# Substitutions in a minibinder against an Actinomycetes methyltransferase family protein

Target, a methyltransferase family protein from Actinomycetes (possibly one domain of it): MTHTFDEAYWEAHWGSAEGGGMPPHPALDTELSSLTPGTALDAGSGEGAEALWLATRDWEVTAVDISAEALRRAASRAPTDVRSVRWIEADLTRWEPETTYDLVTTFYAHPTIPQVEFYRRISRWVTPGGALFIVGHAHGAPHGGHGHHPAQATASPESVRAMLDDTEWDLRTAETRTRHARGMTLNDIVIRAHRLP

Starting minibinder, 91 residues: GRLLIVKIKISGDPNVRVRIVITKDGKAVVDLKRRQNQPSQRFIWANPEKGTYTVKVEIISLPNGKTASDAKEATVDVSKDETEVEIDLTV

Predicted starting complex, target first:
């Protein structure tokens, strides 16, 4: 029997309100559930919801974030009965992994470099035959209901497609999605790109 | 849950690769390599069993292919909610 990984399921099992942060992004389940688990890097893992989702799906996860406090909270919430996550405090604009990964993910990460340059940097960490999965703020979209995100912190499907070389990447998902969460309208860019063998 | 935190500090050029080995009862329970392109970096391990661990950190490569120059270890007792050990290496 397949479980539905919706917000309610997450709250009941891993992301309880007393001990938890935000539930994992809903695009995880719709875009990644069919992939065969291997090694994964969650770049800018924050409070760890997405990294822990991947771990519950048998991914061997490394989670990297600049905030030690966010990583402590994420690690403290890690269930004892799932694959252990490697939690690393590091600046992703300077840090480089020792290997490539079958999956590289990033969710709303805002490093000090332009967003598309950050995506280009982490794309190099995907093993040939692997995948890059990006969720970020859409270009020109309002945030928090008060204005637009800075241009440096946004991207578009078009800008990501232009950044990825067609001879090396197959874009399977590249779109803007609107969702409602906690009384806010969020406009996401959602990208799933597969690196050719 | 319970955490063991390994803080790695590099004096000198932090553009190095390190190996982290954590041993309990003579058996390596963590053995990993990574780049540390920063003066300070933390590895956070969730849900370790209580007990005494040896944490060893070793510089395994330097820029320009020079050989490793430093390694340190510490023994820690993991019983609290958080145990942090600091390993200071010089390049």
């Amino acid at each position: 029997m397949t479980h539905t990984f919706d917000e309610a399921y997450w709250e009941a099992h891993w992301g309880s309100a007393e001990g938890g942060g935000m539930p994992p992004h809903p695009a995880l389940d719709t875009e990644l559930s069919s992939l065969t688990p291997g090694t994964a890097l969650d770049a800018g893992s924050g409070e760890g919801a997405e990294a822990l989702w991947l771990a519950t799906r048998d991914w061997e996860v490394t989670a990297v974030d600049i905030s030690a406090e966010a990583l402590r909270r994420a690690a403290s919430r890690a269930p004892t009965d799932v694959r252990s996550v490697r939690w690393i405090e590091a600046d992703l604009t300077r840090w480089e992994p020792e290997t490539t990964y079958d999956l590289v993910t990033t969710f709303y990460a805002h490093p000090t470099i332009p967003q598309v340059e950050f995506y280009r940097r982490i794309s190099r960490w995907v093993t040939p035959g692997g995948a890059l999965f990006i969720v970020g703020h859409a270009h020109g979209a309002p945030h928090g209901g008060h204005g637009h995100h800075p241009a440096q912190a946004t991207a578009s499907p078009e800008s990501v497609r232009a950044m990825l070389d067609d001879t090396e990447w197959d874009l399977r998902t590249a779109e803007t999605r609107t969702r409602h969460a906690r009384g806010m309208t969020l406009n996401d860019i959602v990208i799933r790109a597969h690196r050719l063998p | 849950g319970r955490l063991l935190i390994v803080k790695i500090k590099i004096s000198g050029d932090p553009n190095v690769r390190v190996r982290i080995v954590i041993t309990k009862d003579g058996k390596a329970v963590v053995d990993l390599k990574r780049r540390q392109n920063q003066p300070s970096q933390r590895f956070i391990w969730a849900n370790p069993e209580k007990g005494t661990y040896t944490v060893k950190v070793e510089i395994i490569s330097l820029p320009n292919g020079k050989t490793a120059s430093d390694a340190k270890e510490a023994t820690v007792d993991v019983s609290k909610d958080e145990t942090e050990v600091e390993i200071d290496l010089t390049v």

The site combines a target helix carrying Leu71, Arg72 and Ala75, a strand from Arg86 to Glu89, and the loops following each. Binder strand 4 pairs with that target strand, while strand 3 runs toward target Glu96. All structures and binding outcomes here are computed predictions, not measurements.

## R42N/N47T

R42N/N47T lowers predicted affinity versus the running best, which is the starting design. Binder Arg42, on strand 4, pairs backbones and forms a salt bridge with target Glu89. Binder Asn47, in a loop, hydrogen-bonds to the backbone of target Ala78 and rests against Thr80. The mutant cannot be placed reliably, and neither substitution can be blamed individually.

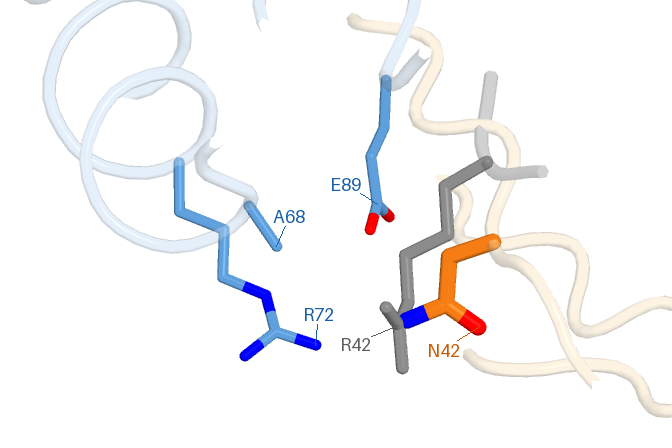
R42N, with the old side chain gray, the new one orange, and target Ala68, Arg72 and Glu89 blue. Here and below, any dashes link polar atoms that lie close in one sampled model; the text follows the consensus of the predictions, so the two can differ.

## N47F

N47F, applied alone, yields a looser predicted binder. No dependable binding mode emerges, but phenylalanine lacks the amide that bonds to the backbone of target Ala78, so a lost polar anchor is a plausible cause.

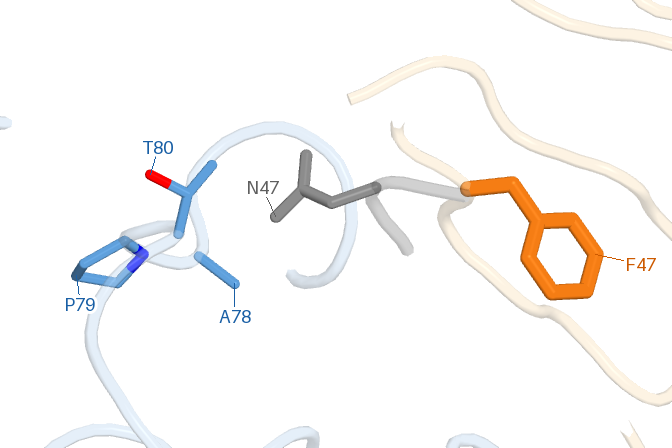
N47F beside target Ala78, Pro79 and Thr80.

## R42S

R42S leaves predicted affinity about as it is. Binder Ser42 keeps the backbone pairing with target Glu89 and replaces the salt bridge with a hydrogen bond. It also removes a positive charge close to target Arg72, so the gain and loss may cancel. The substitution is not carried forward.

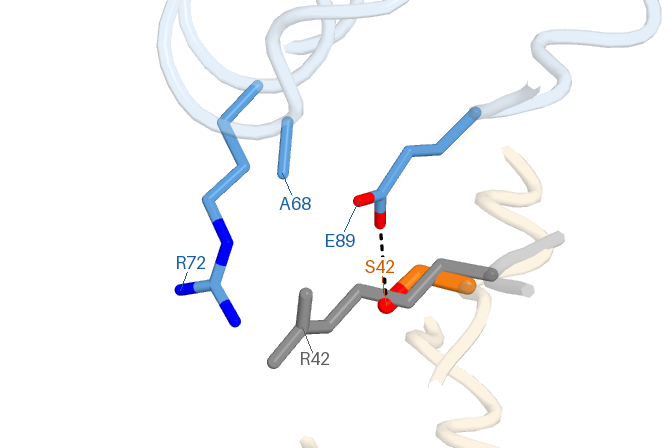
R42S with target Ala68, Arg72 and Glu89.

## A46I

With A46I in place, the binder is predicted to underperform the running best. The methyl of binder Ala46, on strand 4, sits against target Ala75. The mutant's placement is uncertain, but a branched side chain probably needs more room than the helix allows.

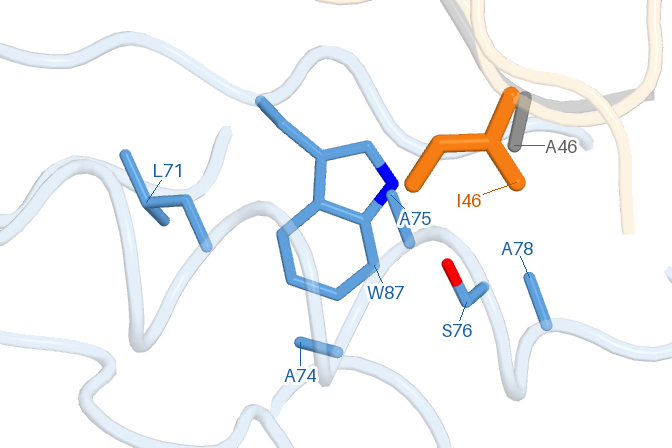
A46I laid onto the earlier pose, near target Leu71, Ala75 and Trp87.

## L3R

Judged against the running best, L3R has a looser modelled hold. Binder Leu3, on strand 1, lies against target Arg72 and Ala75. The new contacts are unresolved, though arginine would exchange a compact hydrophobic group for a long, positive one near a target arginine.

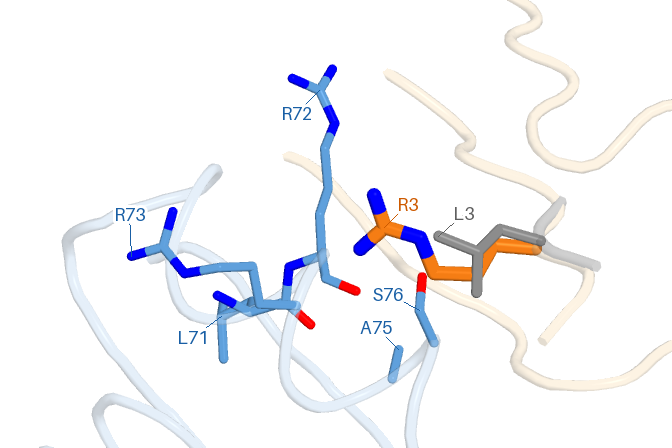
L3R laid onto the earlier pose, near target Arg72, Ala75 and Ser76.

## L3F

For L3F, predicted affinity is lower than for the running best, and no clear docking arrangement is found. Phenylalanine is still hydrophobic, which suggests that leucine's size and shape also matter against target Arg72 and Ala75.

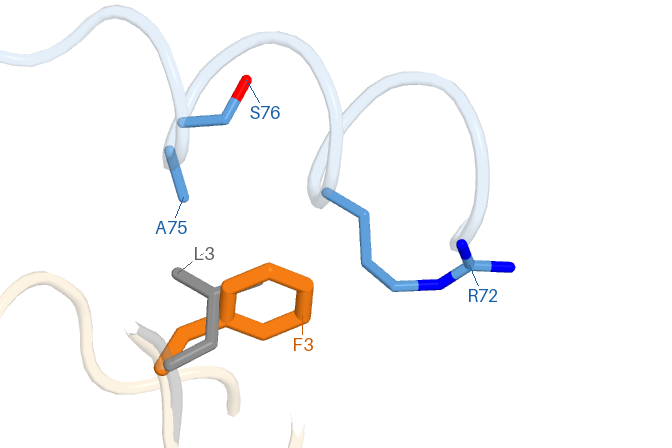
L3F with target Arg72, Ala75 and Ser76.

## L32D/I44S

L32D/I44S diminishes computed affinity. Binder Leu32, on strand 3, only grazes target Arg86, whereas binder Ile44, on strand 4, contacts target Leu71 and pairs backbones with Trp87. Serine would give up much of that hydrophobic contact, but with both substitutions present and no trustworthy complex, the cause stays open.

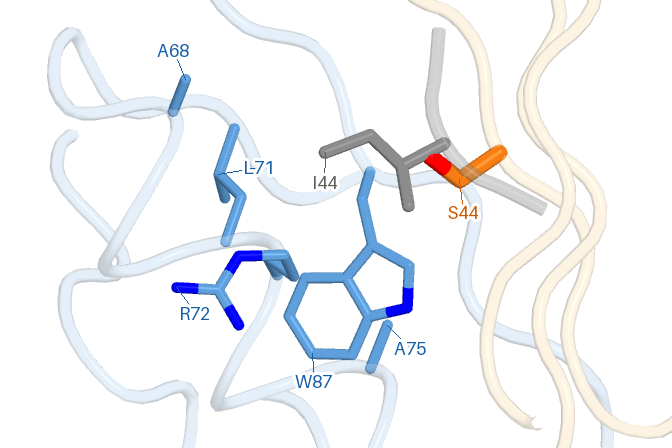
I44S with target Leu71, Arg72, Ala75 and Trp87.

## R17N

R17N yields a binder predicted to be roughly equivalent to the running best. On binder strand 2, Arg17 just brushes target Glu98, while Asn17 makes fuller contact. The backbone of binder Arg35 also gains a hydrogen bond to target Trp95. These additions bring no clear benefit, and Arg17 stays.

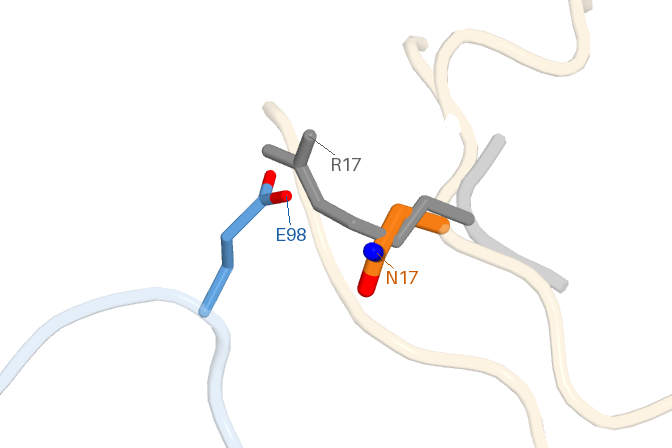
R17N beside target Glu98.

## L3E/R34Q

L3E/R34Q weakens predicted affinity. Originally, binder Leu3 meets target Arg72 and Ala75, and binder Arg34, on strand 3, leans on target Ile88. Glutamate might look like a partner for Arg72, but the mutant has no well-defined placement to support that idea. Lost leucine packing would fit all the position 3 results, although R34Q may contribute.

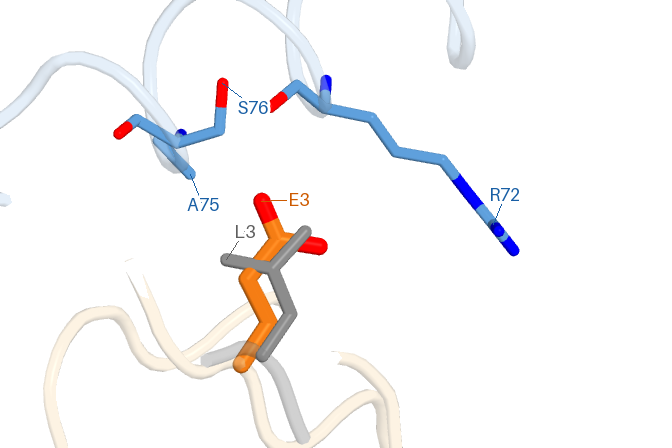
L3E with target Arg72, Ala75 and Ser76.

## R35N/N37W

With R35N/N37W in place, the binder falls behind the running best in predicted binding. Binder Arg35, on strand 3, forms a salt bridge with target Glu96, and binder Asn37, in a loop, hydrogen-bonds with target Arg94. The mutant's contacts cannot be read reliably; either the lost charge or the bulky indole could be responsible.

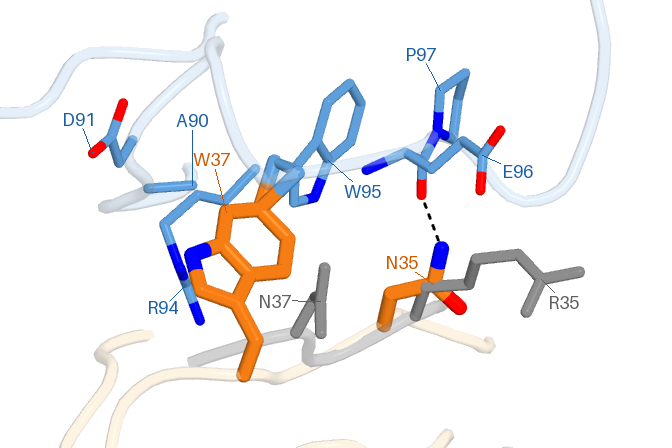
R35N and N37W with target Asp91, Arg94, Trp95 and Glu96.

## L32F/R35K

Judged against the running best, L32F/R35K has a far firmer predicted hold. Binder Phe32 lies against target Arg86, which leucine hardly reaches, and aromatic rings generally suit arginine's flat guanidinium group. Binder Lys35 keeps the salt bridge with target Glu96, adds packing there, and bonds through its backbone to target Trp95. Binder Asn37 loses its bond to the backbone of target Arg94.

Either substitution, or both, could explain the gain. This mutant becomes the running best.

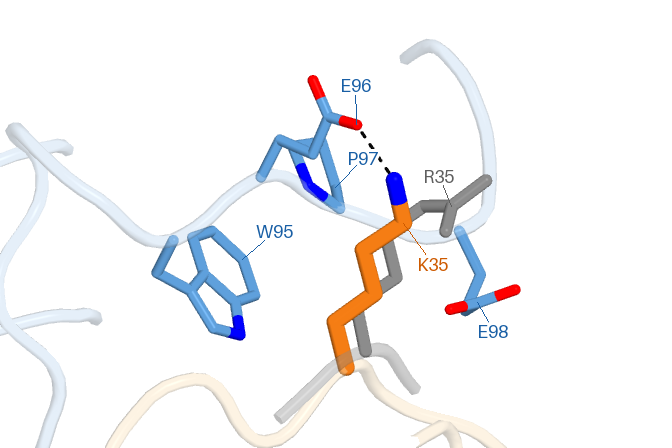
R35K with target Trp95, Glu96, Pro97 and Glu98.

## K35P

For K35P, predicted affinity is similar to that of the new running best. Binder Pro35 gives up the salt bridge with target Glu96, keeps the backbone bond to Trp95, and nestles against Trp95, Pro97 and Glu98. Packing apparently can stand in for charge here. Lys35 is retained.

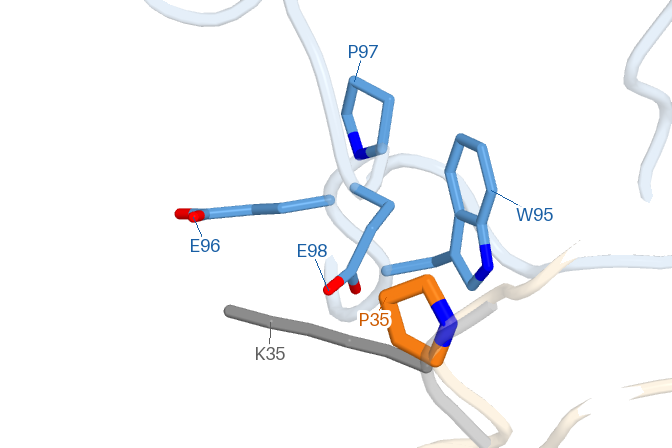
K35P with target Trp95, Glu96, Pro97 and Glu98.

## R42N/P48Y

R42N/P48Y reduces modelled affinity. Binder Asn42 keeps the backbone pairing with target Glu89 and trades the salt bridge for a hydrogen bond. At binder loop position 48, neither proline nor tyrosine contacts the target consistently.

Elsewhere, binder Phe43 shifts from target Arg86 to Ile88, and binder Asn37 regains its bond to target Arg94. Binder Lys35 and Asn47 lose their bonds to target Trp95 and Ala78, respectively. Since serine is tolerated at 42 in the starting design, P48Y is a reasonable suspect, but it is not isolated.

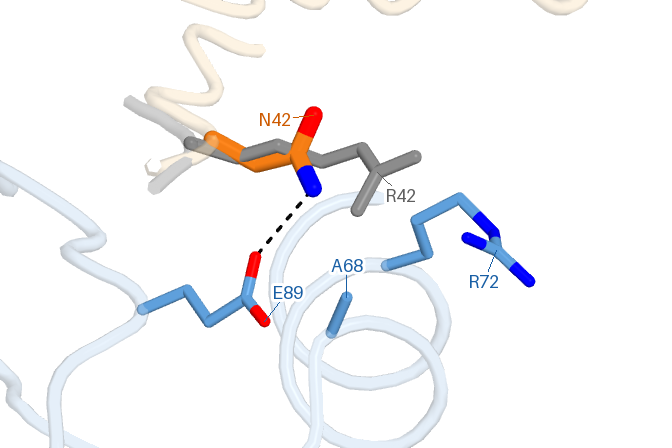
R42N with target Ala68, Arg72 and Glu89.

## A46L

A46L yields a far looser predicted binder, with no convincing bound arrangement. Like isoleucine, leucine adds bulk where binder Ala46 meets target Ala75, strengthening the inference that space there is tight.

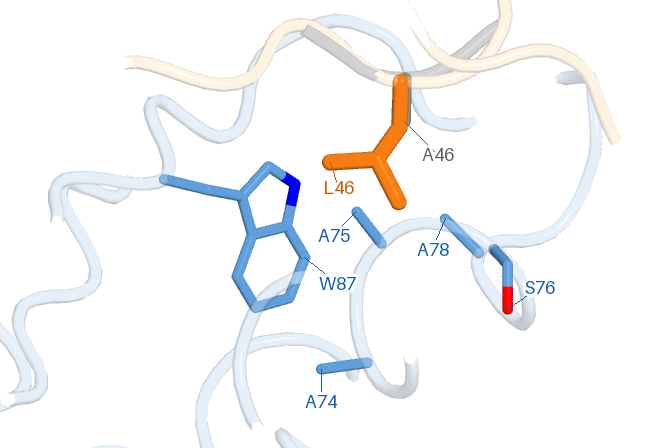
A46L laid onto the earlier pose, near target Ala75, Ala78 and Trp87.

## P48E

P48E sharply weakens predicted affinity. Unlike proline, binder Glu48 makes steady contact with target Thr80, and binder Asn37 regains its bond to target Arg94. However, binder Asn47 loses its hydrogen bonds to the backbones of target Ala78 and Pro79. Proline's rigidity may hold its neighbour in position, which would also fit the P48Y-containing mutant.

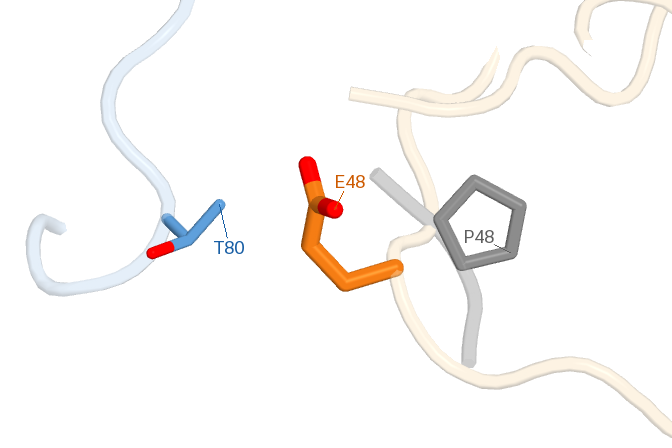
P48E beside target Thr80, with the old binder laid onto the new pose.

## Q41K

With Q41K in place, the binder is predicted to underperform the running best by a wide margin. Binder Gln41, on strand 4, only skims target Glu89, Ala90 and Trp95, and the mutant cannot be positioned with confidence. Such light contacts do not explain so large a loss.

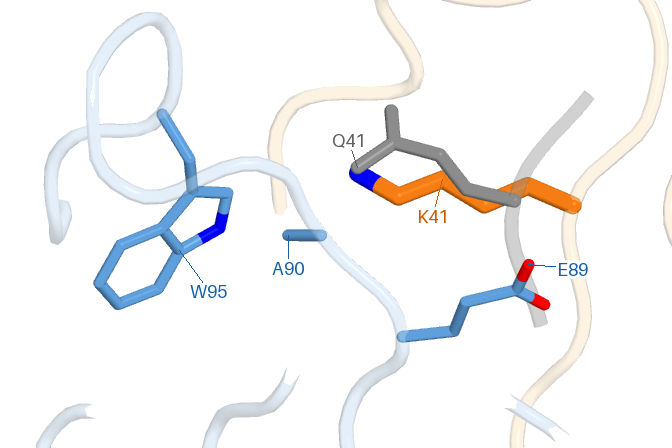
Q41K with target Glu89, Ala90 and Trp95.

## R34S

Judged against the running best, R34S has a much firmer computed hold. Binder Arg34 rests on target Ile88, whereas Ser34 hydrogen-bonds to target Trp95. A small hydroxyl-bearing side chain may let strand 3 settle more comfortably while supplying that bond. The substitution is kept.

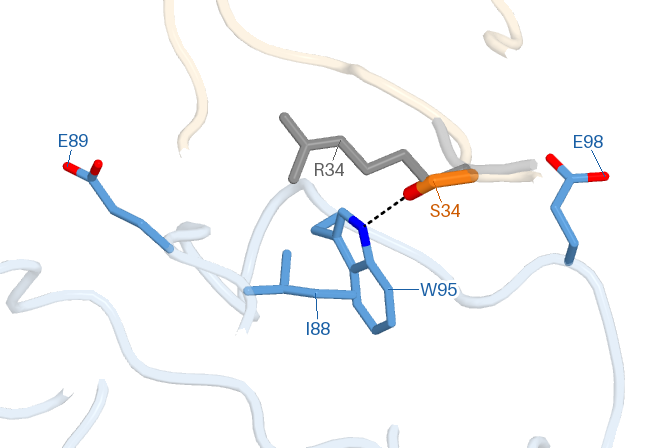
R34S with target Ile88, Glu89, Trp95 and Glu98.

## The overall best design

The best design carries L32F/R34S/R35K and is predicted to bind far better than the start, with a confidently modelled interface.

Final sequence: GRLLIVKIKISGDPNVRVRIVITKDGKAVVDFKSKQNQPSQRFIWANPEKGTYTVKVEIISLPNGKTASDAKEATVDVSKDETEVEIDLTV

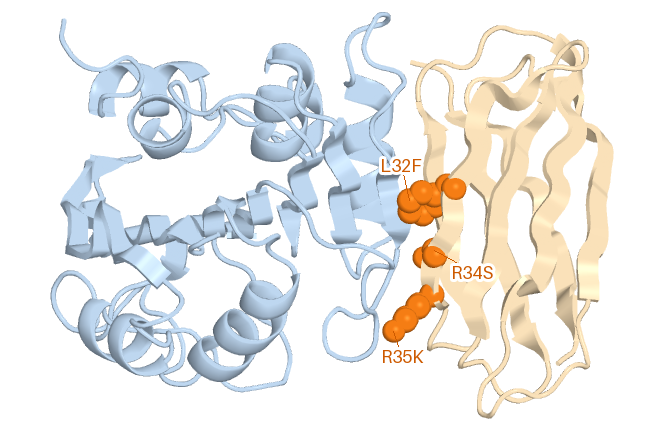
The whole final complex, with the target pale blue, the binder pale orange and the L32F/R34S/R35K side chains as orange spheres.

## What this target wants from a binder

The predictions favor a paired strand, with binder Arg42 and Ile44 bonding backbone to backbone with target Glu89 and Trp87. Position 42 tolerates serine, while 44 probably benefits from a hydrophobic side chain against target Leu71. Facing the helix, they favor leucine at binder position 3 and a small alanine at 46. Binder Glu82 and Glu84 form salt bridges with target Arg72, though their importance is untested.

On binder strand 3, the favored combination is an aromatic at 32 against target Arg86 and Ile88, a small polar serine at 34 for target Trp95, and lysine or proline at 35. In the binder loop after strand 4, it is Asn47 bonding to the target backbone, probably supported by Pro48.

The predictions argue against bulk at binder position 46, charged or aromatic replacements for Leu3, lysine at 41, and replacing Asn47 or Pro48.